A lone tryptophan sits on a helix of the mRNA interferase RelE from Acetobacter, with lysines around it and a short stretch of strand close by. The binder aimed at this site is a nanobody of 125 residues, numbered sequentially along its chain rather than by an antibody scheme.

Target sequence: MTSKNEYGIEFSVSAKKEWDKLSGDIKKQFKKKLEKLRFDPYAAPRLRGDLHGLFKVKLRSSGFRMIYQVIDDEIVILILGVGKRNNDDIYTSMKTRI

Starting nanobody: QVQLQESGGGLVQPGGSLRLSCAASGLTVEDYSTGWFRQAPGKEREFVAMIPGILGSPDYADSVKGRFTISRDNGKNTVYLQMDSLKPEDTAVYYCAAGRGVRHRQRRASDYDSWGQGTQVTVSS

In silico complex, binder last:
């Protein structure tokens, strides 16, 4: 049996801008989650509705969330957005990006 | 403003080693992808190695795999290229480059926004 693939981490341009604005602590927390997900990207919860087929990662203590797509052909996790939950949350913003 | 400063080039015998450094300011090497390219006289600039800014394994050109190692020191905001088992065909000006780290694998010069001035590596007996 072939071992699990190690997925590369990529960002959309807009997601990278959002990532660059995060504090070092928040980046560290997301990196910890991504270290595991790189070897099992389907383990994260899936989104529903207009964002069907995408995945989410949340940081419970801070309310930050990250949304990504798995691109198996390229062996890549493509991060589409990262931000804090609020009334105008990242899910609403994400619908305009897909 | 982003600045990349290479150092560590020089003259070395075949089979020898050099360690190139790329000290960065105006960006954090932990968050950016950093690559090394080289250009011999009369040739186009070619990819040597890159290290992703976010999690991921380094990527190497086939011609240097097993001989060169790229690494990063976040505390010094510096990227290194350890060059072992050097050959005359490794003679070139070596350039450090940095990009936003949007793609996991960035082998094209156009993938990089910022460039250093270059450092000469000469391998001859």
């Amino acid at each position: 049996m072939t071992s699990k693939n190690e997925y590369g981490i990529e960002f959309s341009v807009s997601a990278k801008k959002e990532w660059d604005k995060l504090s070092g602590d928040i980046k560290k927390q997301f990196k910890k989650k991504l270290e595991k997900l790189r070897f099992d990207p389907y383990a994260a919860p899936r989104l529903r509705g207009d964002l069907h087929g995408l995945f989410k990662v949340k940081l419970r203590s801070s309310g930050f969330r990250m949304i990504y797509q798995v691109i198996d052909d390229e062996i890549v996790i493509l991060i589409l957005g990262v931000g804090k939950r609020n009334n105008d949350d990242i899910y609403t913003s994400m619908k305009t990006r897909i | 403003q982003v600045q990349l400063q290479e150092s560590g080039g020089g003259l070395v015998q075949p089979g020898g080693s050099l360690r190139l450094s790329c000290a960065a300011s105006g960006l954090t090497v932990e968050d950016y992808s950093t690559g090394w390219f080289r250009q011999a006289p009369g040739k186009e600039r070619e990819f040597v190695a890159m290290i992703p800014g976010i999690l991921g394994s380094p990527d190497y050109a086939d011609s240097v795999k097993g001989r060169f190692t790229i690494s990063r020191d976040n505390g010094k905001n510096t990227v290194y290229l350890q060059m072992d088992s050097l050959k005359p065909e490794d003679t070139a000006v070596y350039y450090c480059a940095a990009g936003r780290g949007v793609r996991h694998r960035q082998r094209r010069a156009s993938d990089y926004d910022s460039w250093g001035q270059g450092t000469q590596v000469t391998v001859s007996s």

Every structure here is predicted, and each ranking comes from a computed assessment of the interface, not from measurement.

At the start, the binder's CDR1 offers Glu30 and Asp31 to the target's helical lysines. In CDR2, Ile54 rests on the target's Phe11, Trp19 and Lys31, while CDR3 runs along the target's strand from Gly8 to Phe11. Each candidate alters the binder and is compared with the working design, the best one so far.

The first candidate has tyrosine in place of Leu55 and threonine in place of Ser57, both in CDR2. The leucine packs against the target's Lys31, Leu34, Glu35 and Arg38, and the serine hydrogen-bonds to its Glu6. The pair ranks far lower, with no reliable binding arrangement predicted. An aromatic ring may be too bulky for the leucine's place, though threonine could share the blame.

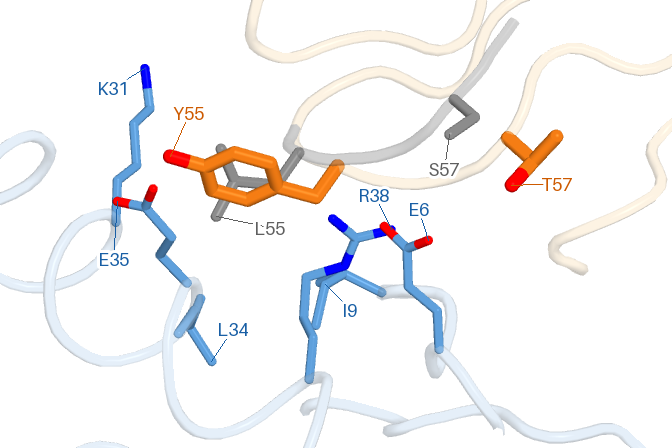
Tyrosine at 55 and threonine at 57 near the target's Glu6, Leu34 and Arg38, with old side chains gray, new ones orange and target residues blue. Dashes in these pictures mark polar contacts in a single prediction; some don't hold up in repeat predictions, and the text doesn't count them.

Threonine in place of Ser57 returns, now with lysine in place of Asp31. That aspartate forms salt bridges with the target's Lys27 and Lys31, and a hydrogen bond involving the backbone links it to Lys16. This candidate also ranks far lower and cannot be placed with confidence. Repulsion between lysines is a likely cause, but both candidates so far contain the threonine.

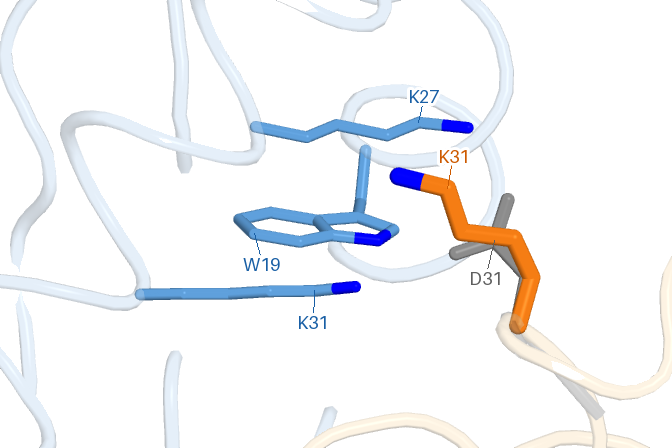
Lysine at 31, overlaid on the earlier pose, with the target's Trp19, Lys27 and Lys31.

Next come glutamate in place of Gly56, which only grazes the target's Glu6 and Arg38, and arginine in place of Ser57, the partner of Glu6. The result ranks lower, and its position is uncertain. Two long side chains may crowd this turn of CDR2.

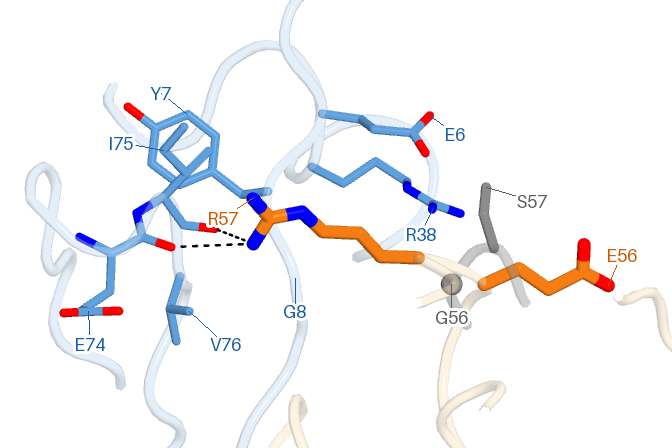
Glutamate at 56 and arginine at 57 near the target's Glu6, Arg38 and Glu74.

Glutamine in place of the salt-bridging Asp31 is paired with arginine in place of Val102. This CDR3 valine makes a backbone-to-backbone hydrogen bond with the target's Phe11 and leans on its Lys16. The candidate ranks far lower, without a dependable model of the complex. Both substitutions make the binder more positive beside target lysines, which may explain the drop.

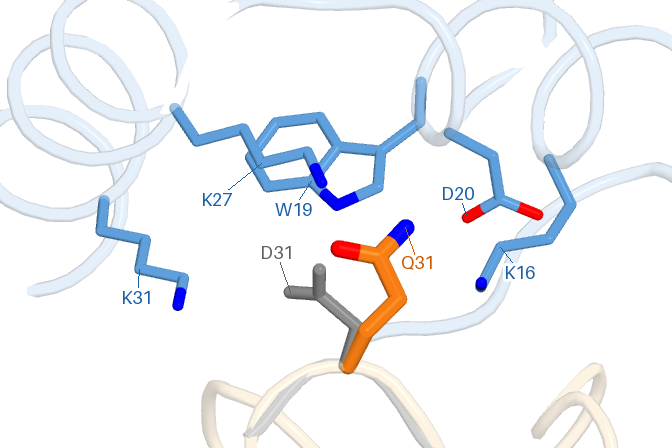
Glutamine at 31, overlaid on the earlier pose, with the target's Lys16, Trp19, Lys27 and Lys31.

Arginine in place of Val102 appears again, alongside serine in place of Arg105, which just brushes the target's Glu10. Again the design ranks far lower and finds no clear placement. Since Arg105 has so little contact, suspicion falls on the new positive charge beside the target's Lys16.

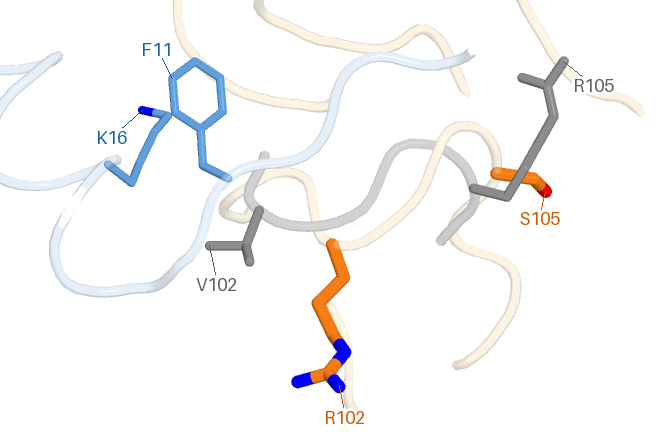
Arginine at 102 and serine at 105, overlaid on the earlier pose, with the target's Phe11 and Lys16.

A single CDR3 substitution puts aspartate in place of Arg100, whose backbone hydrogen-bonds to the target's Lys16. It ranks higher and becomes the working design. The hydrogen bond stays and no new contact appears, so the benefit is probably electrostatic: a negative charge replaces a positive one near the target's Lys16 and Lys17.

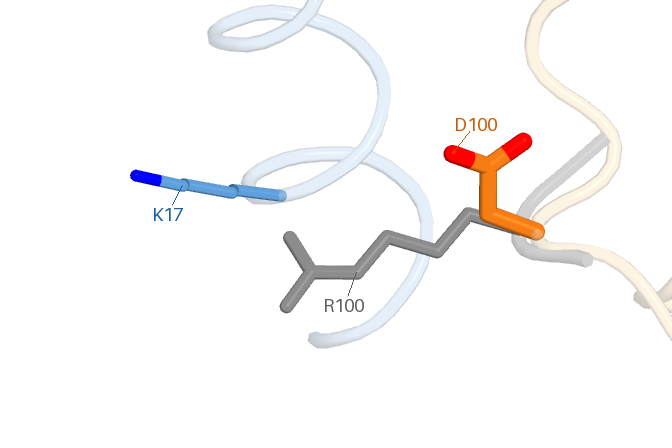
Aspartate at 100 near the target's Lys17.

The next candidate has isoleucine in place of Tyr32, which lightly touches the target's Lys16 and Asp20, and aspartate in place of Arg103, which lies against its Glu10. It ranks far lower, and no trustworthy pose emerges. Aspartate could repel Glu10, or CDR1 could need the aromatic ring for support.

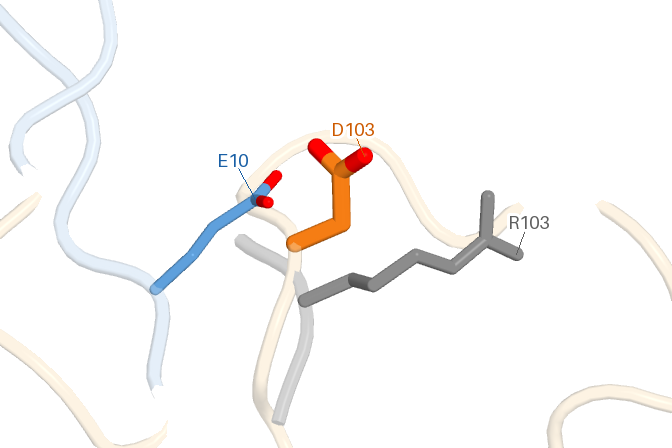
Aspartate at 103, overlaid on the earlier pose, with the target's Glu10.

Alanine in place of Ser57 comes with isoleucine in place of Val102, altering the residues that meet the target's Glu6 and its Phe11 and Lys16, respectively. The ranking is about level, so the working design stays. Alanine gives up the hydrogen bonds to Glu6, while isoleucine keeps the valine's contacts and reaches the target's Val13. Either both substitutions are mild or they offset each other.

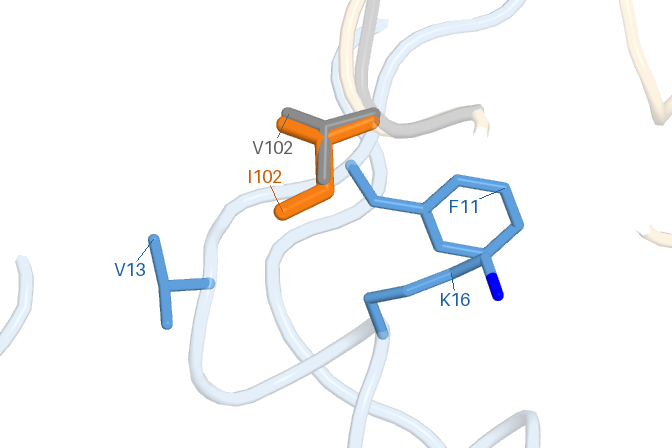
Isoleucine at 102 with the target's Phe11, Val13 and Lys16.

Phenylalanine in place of the lightly engaged Tyr32 accompanies asparagine in place of Leu55, which lies along the target helix from Lys31 to Arg38. This version ranks lower, and the binder shifts. Phenylalanine makes no lasting contact, and asparagine holds only the target's Glu35, hydrogen-bonding to its backbone. The binder's Ile54 leaves Phe11, and CDR1 trades salt bridges to the target's Lys27 and Lys31 for one to Lys28. Losing the leucine's nonpolar packing plausibly lets the binder slide.

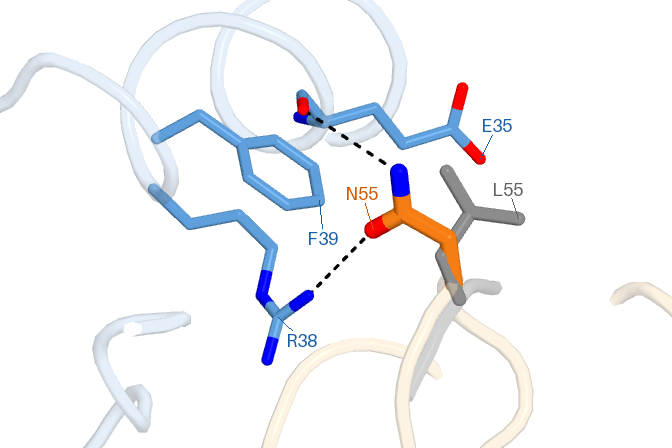
Asparagine at 55 with the target's Glu35, Arg38 and Phe39, the old binder overlaid on the new pose.

Leucine in place of Asp31 and leucine in place of Gly56 change a salt-bridging residue and one at the rim near the target's Glu6 and Arg38. Together they rank far lower, leaving the binder's position unresolved. Leucine cannot pair with the target's lysines, and bulk at 56 may add strain.

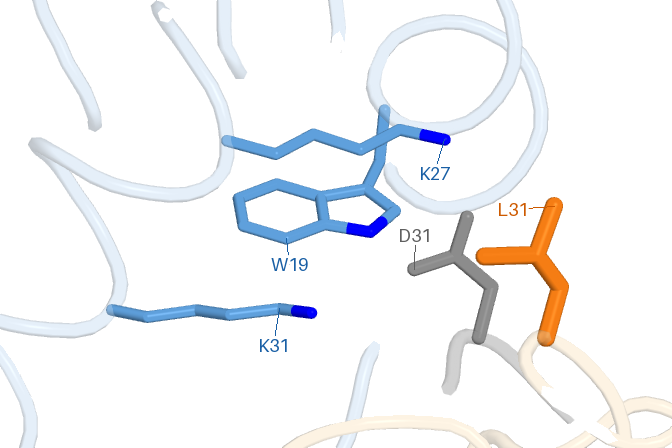
Leucine at 31 with the target's Trp19, Lys27 and Lys31.

Another candidate has glutamate in place of Asp31 and glutamine in place of Asp100, both of which hydrogen-bond to the target's Lys16. It ranks lower. Glutamate keeps both salt bridges and gains a hydrogen bond to the target's Trp19, but neither new residue bonds to Lys16. That loss, or the missing charge at 100, could account for the decline.

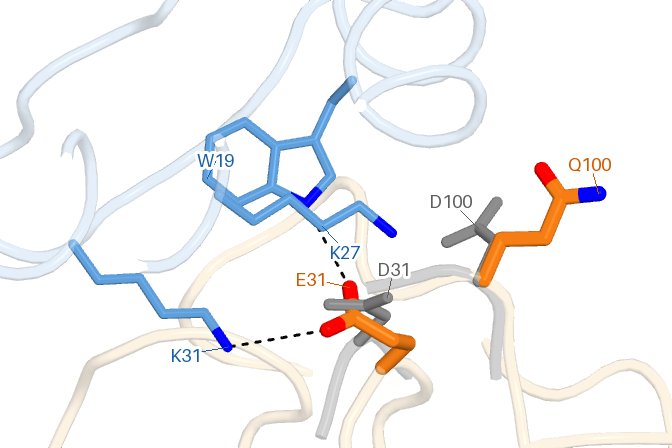
Glutamate at 31 and glutamine at 100, with the target's Trp19, Lys27 and Lys31.

Glutamine in place of Ser57, the partner of the target's Glu6, is tested alone. The ranking hardly moves, and the substitution is not kept. Glutamine both hydrogen-bonds to Glu6 and packs against it, suggesting that extra contact there counts for little.

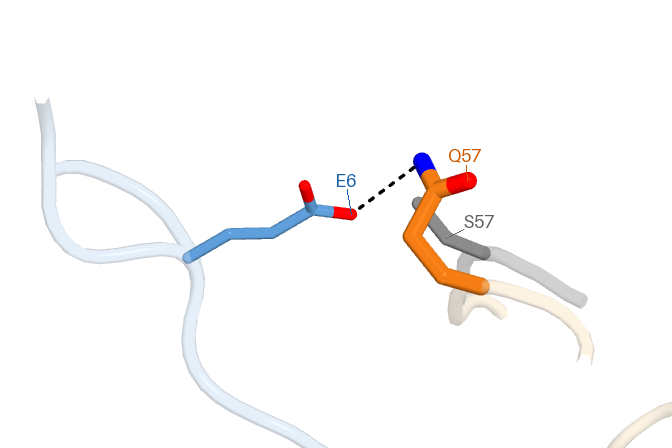
Glutamine at 57 beside the target's Glu6.

Tyrosine in place of Val102 and leucine in place of Arg103 alter the CDR3 stretch lying against the target's Glu10, Phe11 and Lys16. This combination ranks far lower, with no convincing complex. The ring may disrupt the backbone pairing with Phe11, and leucine offers Glu10 no opposite charge.

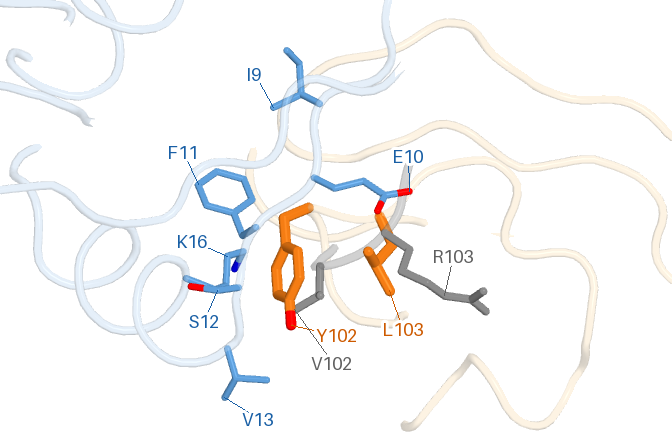
Tyrosine at 102 and leucine at 103, overlaid on the earlier pose, with target residues Ile9 to Val13 and Lys16.

Further along CDR3 comes methionine in place of His104, which packs on the target's Gly8 and Glu10 and hydrogen-bonds to Glu10 through both backbone and side chain. Methionine ranks lower. The packing and backbone bond survive, but the side-chain bond does not, so a hydrogen-bond donor appears useful here.

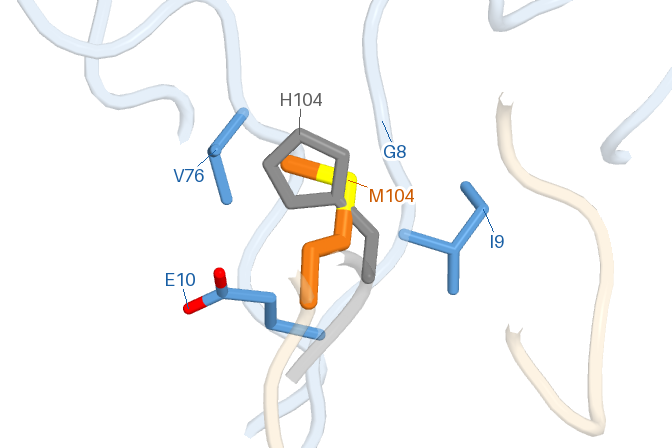
Methionine at 104 with the target's Gly8, Glu10 and Val76.

Glutamate in place of Leu55 changes only the residue nestled among the target's Lys31, Leu34, Glu35 and Arg38. It ranks far lower, and the prediction settles on no firm pose. Despite the basic neighbors, a carboxylate is probably costly to bury beside Leu34 and Glu35.

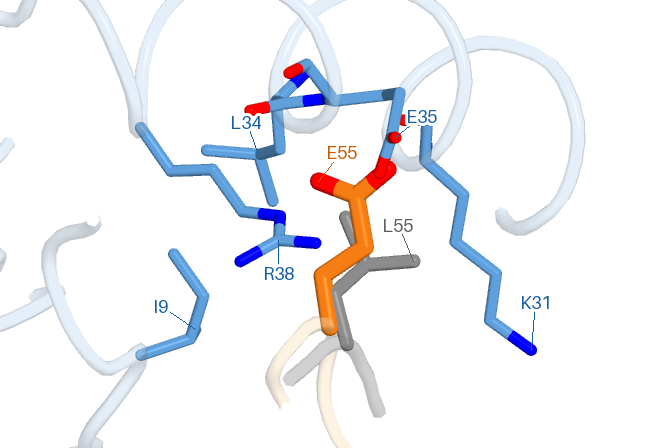
Glutamate at 55, overlaid on the earlier pose, with the target's Lys31, Leu34, Glu35 and Arg38.

Proline in place of Gly53, a CDR2 residue with no stable target contact, joins arginine in place of His104, the neighbor of the target's Gly8 and Glu10. The candidate ranks higher, and both substitutions enter the working design. Arginine forms a salt bridge with Glu10, packs on the target's Val76 and hydrogen-bonds to the backbone of its Glu74 and Ile75. Proline only skims Phe11, and the binder's Leu55 gains a backbone hydrogen bond to Arg38. Arginine's reach and charge offer a ready explanation, but proline may also help by stiffening the loop.

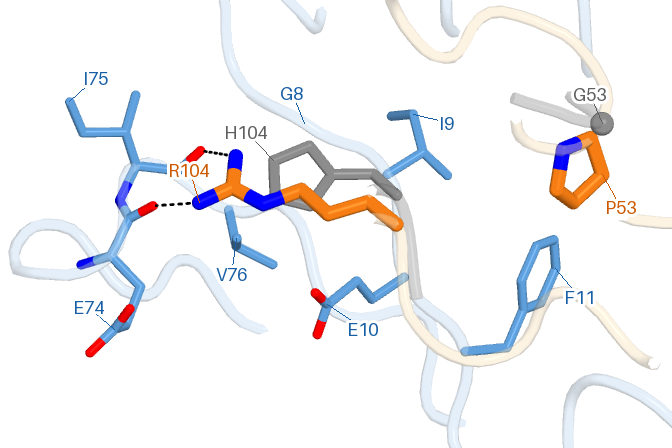
Arginine at 104 and proline at 53 with the target's Glu10, Phe11, Glu74, Ile75 and Val76.

Asparagine in place of Pro52, which has no regular target contact, is combined with aspartate in place of Ser57, still bonded to the target's Glu6. This pair ranks higher and is carried forward. Asparagine stays clear of the target, while aspartate forms a salt bridge with Arg38, which loses its bond to the binder's Leu55. CDR3 adds packing on the target's Val13 and Gly8, although the framework's Arg72 comes near the like-charged target Lys31. The salt bridge may drive the gain, but a reshaped loop could contribute.

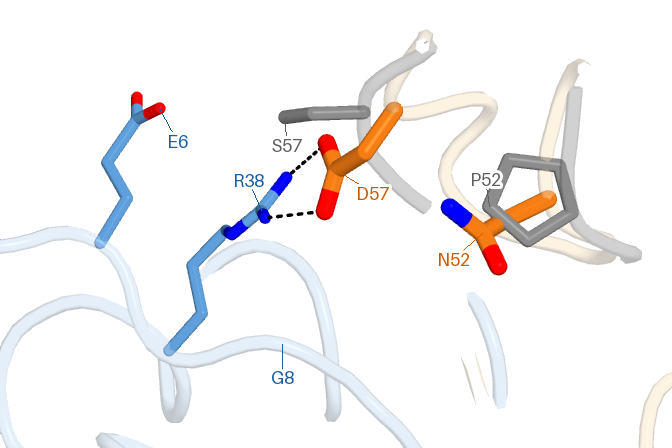
Aspartate at 57 and asparagine at 52, with the target's Glu6, Gly8 and Arg38.

Serine in place of Gly99 changes a CDR3 residue that makes no consistent contact with the target. It ranks lower and is dropped. Serine makes none either, yet the binder's Asp100 loses its bond to Lys16, Val102 leaves Val13, and Asp31 approaches the target's like-charged Asp20. New CDR2 contacts with the target's Ile9 apparently do not compensate. Glycine may permit a loop shape that serine disturbs.

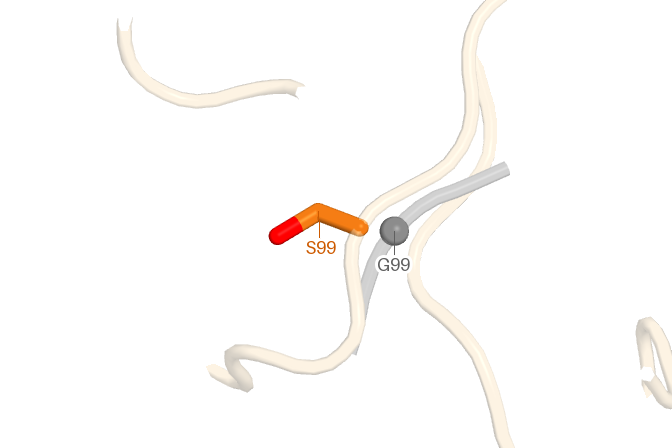
Serine at 99, with no target residue close enough to be drawn.

The best design overall carries Asn52, Pro53, Asp57, Asp100 and Arg104. It ranks far higher than the start, and its interface is predicted with confidence.

Final nanobody: QVQLQESGGGLVQPGGSLRLSCAASGLTVEDYSTGWFRQAPGKEREFVAMINPILGDPDYADSVKGRFTISRDNGKNTVYLQMDSLKPEDTAVYYCAAGDGVRRRQRRASDYDSWGQGTQVTVSS

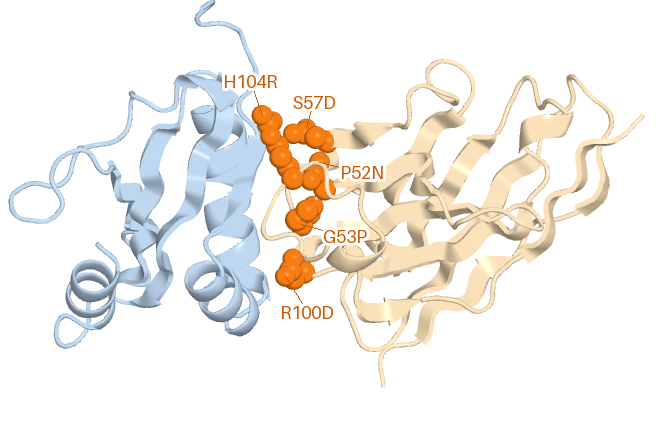
The whole final complex, with the target pale blue, the binder pale orange and the side chains that differ from the start as orange spheres.

The predictions favor acidic side chains facing the target's basic residues: the binder's Glu30 at Lys31, Asp31 at Lys27, Asp57 at Arg38 and Asp100 near Lys16. Between them they favor aliphatic packing, with Ile54 on the target's Phe11, Trp19 and Lys31, and Leu55 on its Ile9, Leu34, Glu35 and Arg38. Along the target's strand, they favor valine or isoleucine at binder position 102, paired backbone to backbone with Phe11, and a long donor such as arginine at 104, reaching Glu10, Glu74 and Val76.

The clearest things to avoid are glutamate at binder position 55, methionine at 104 and serine in place of Gly99. Evidence from paired substitutions also cautions against removing the charge at 31 or 103, putting arginine or tyrosine at 102, using asparagine or tyrosine at 55, or enlarging Gly56.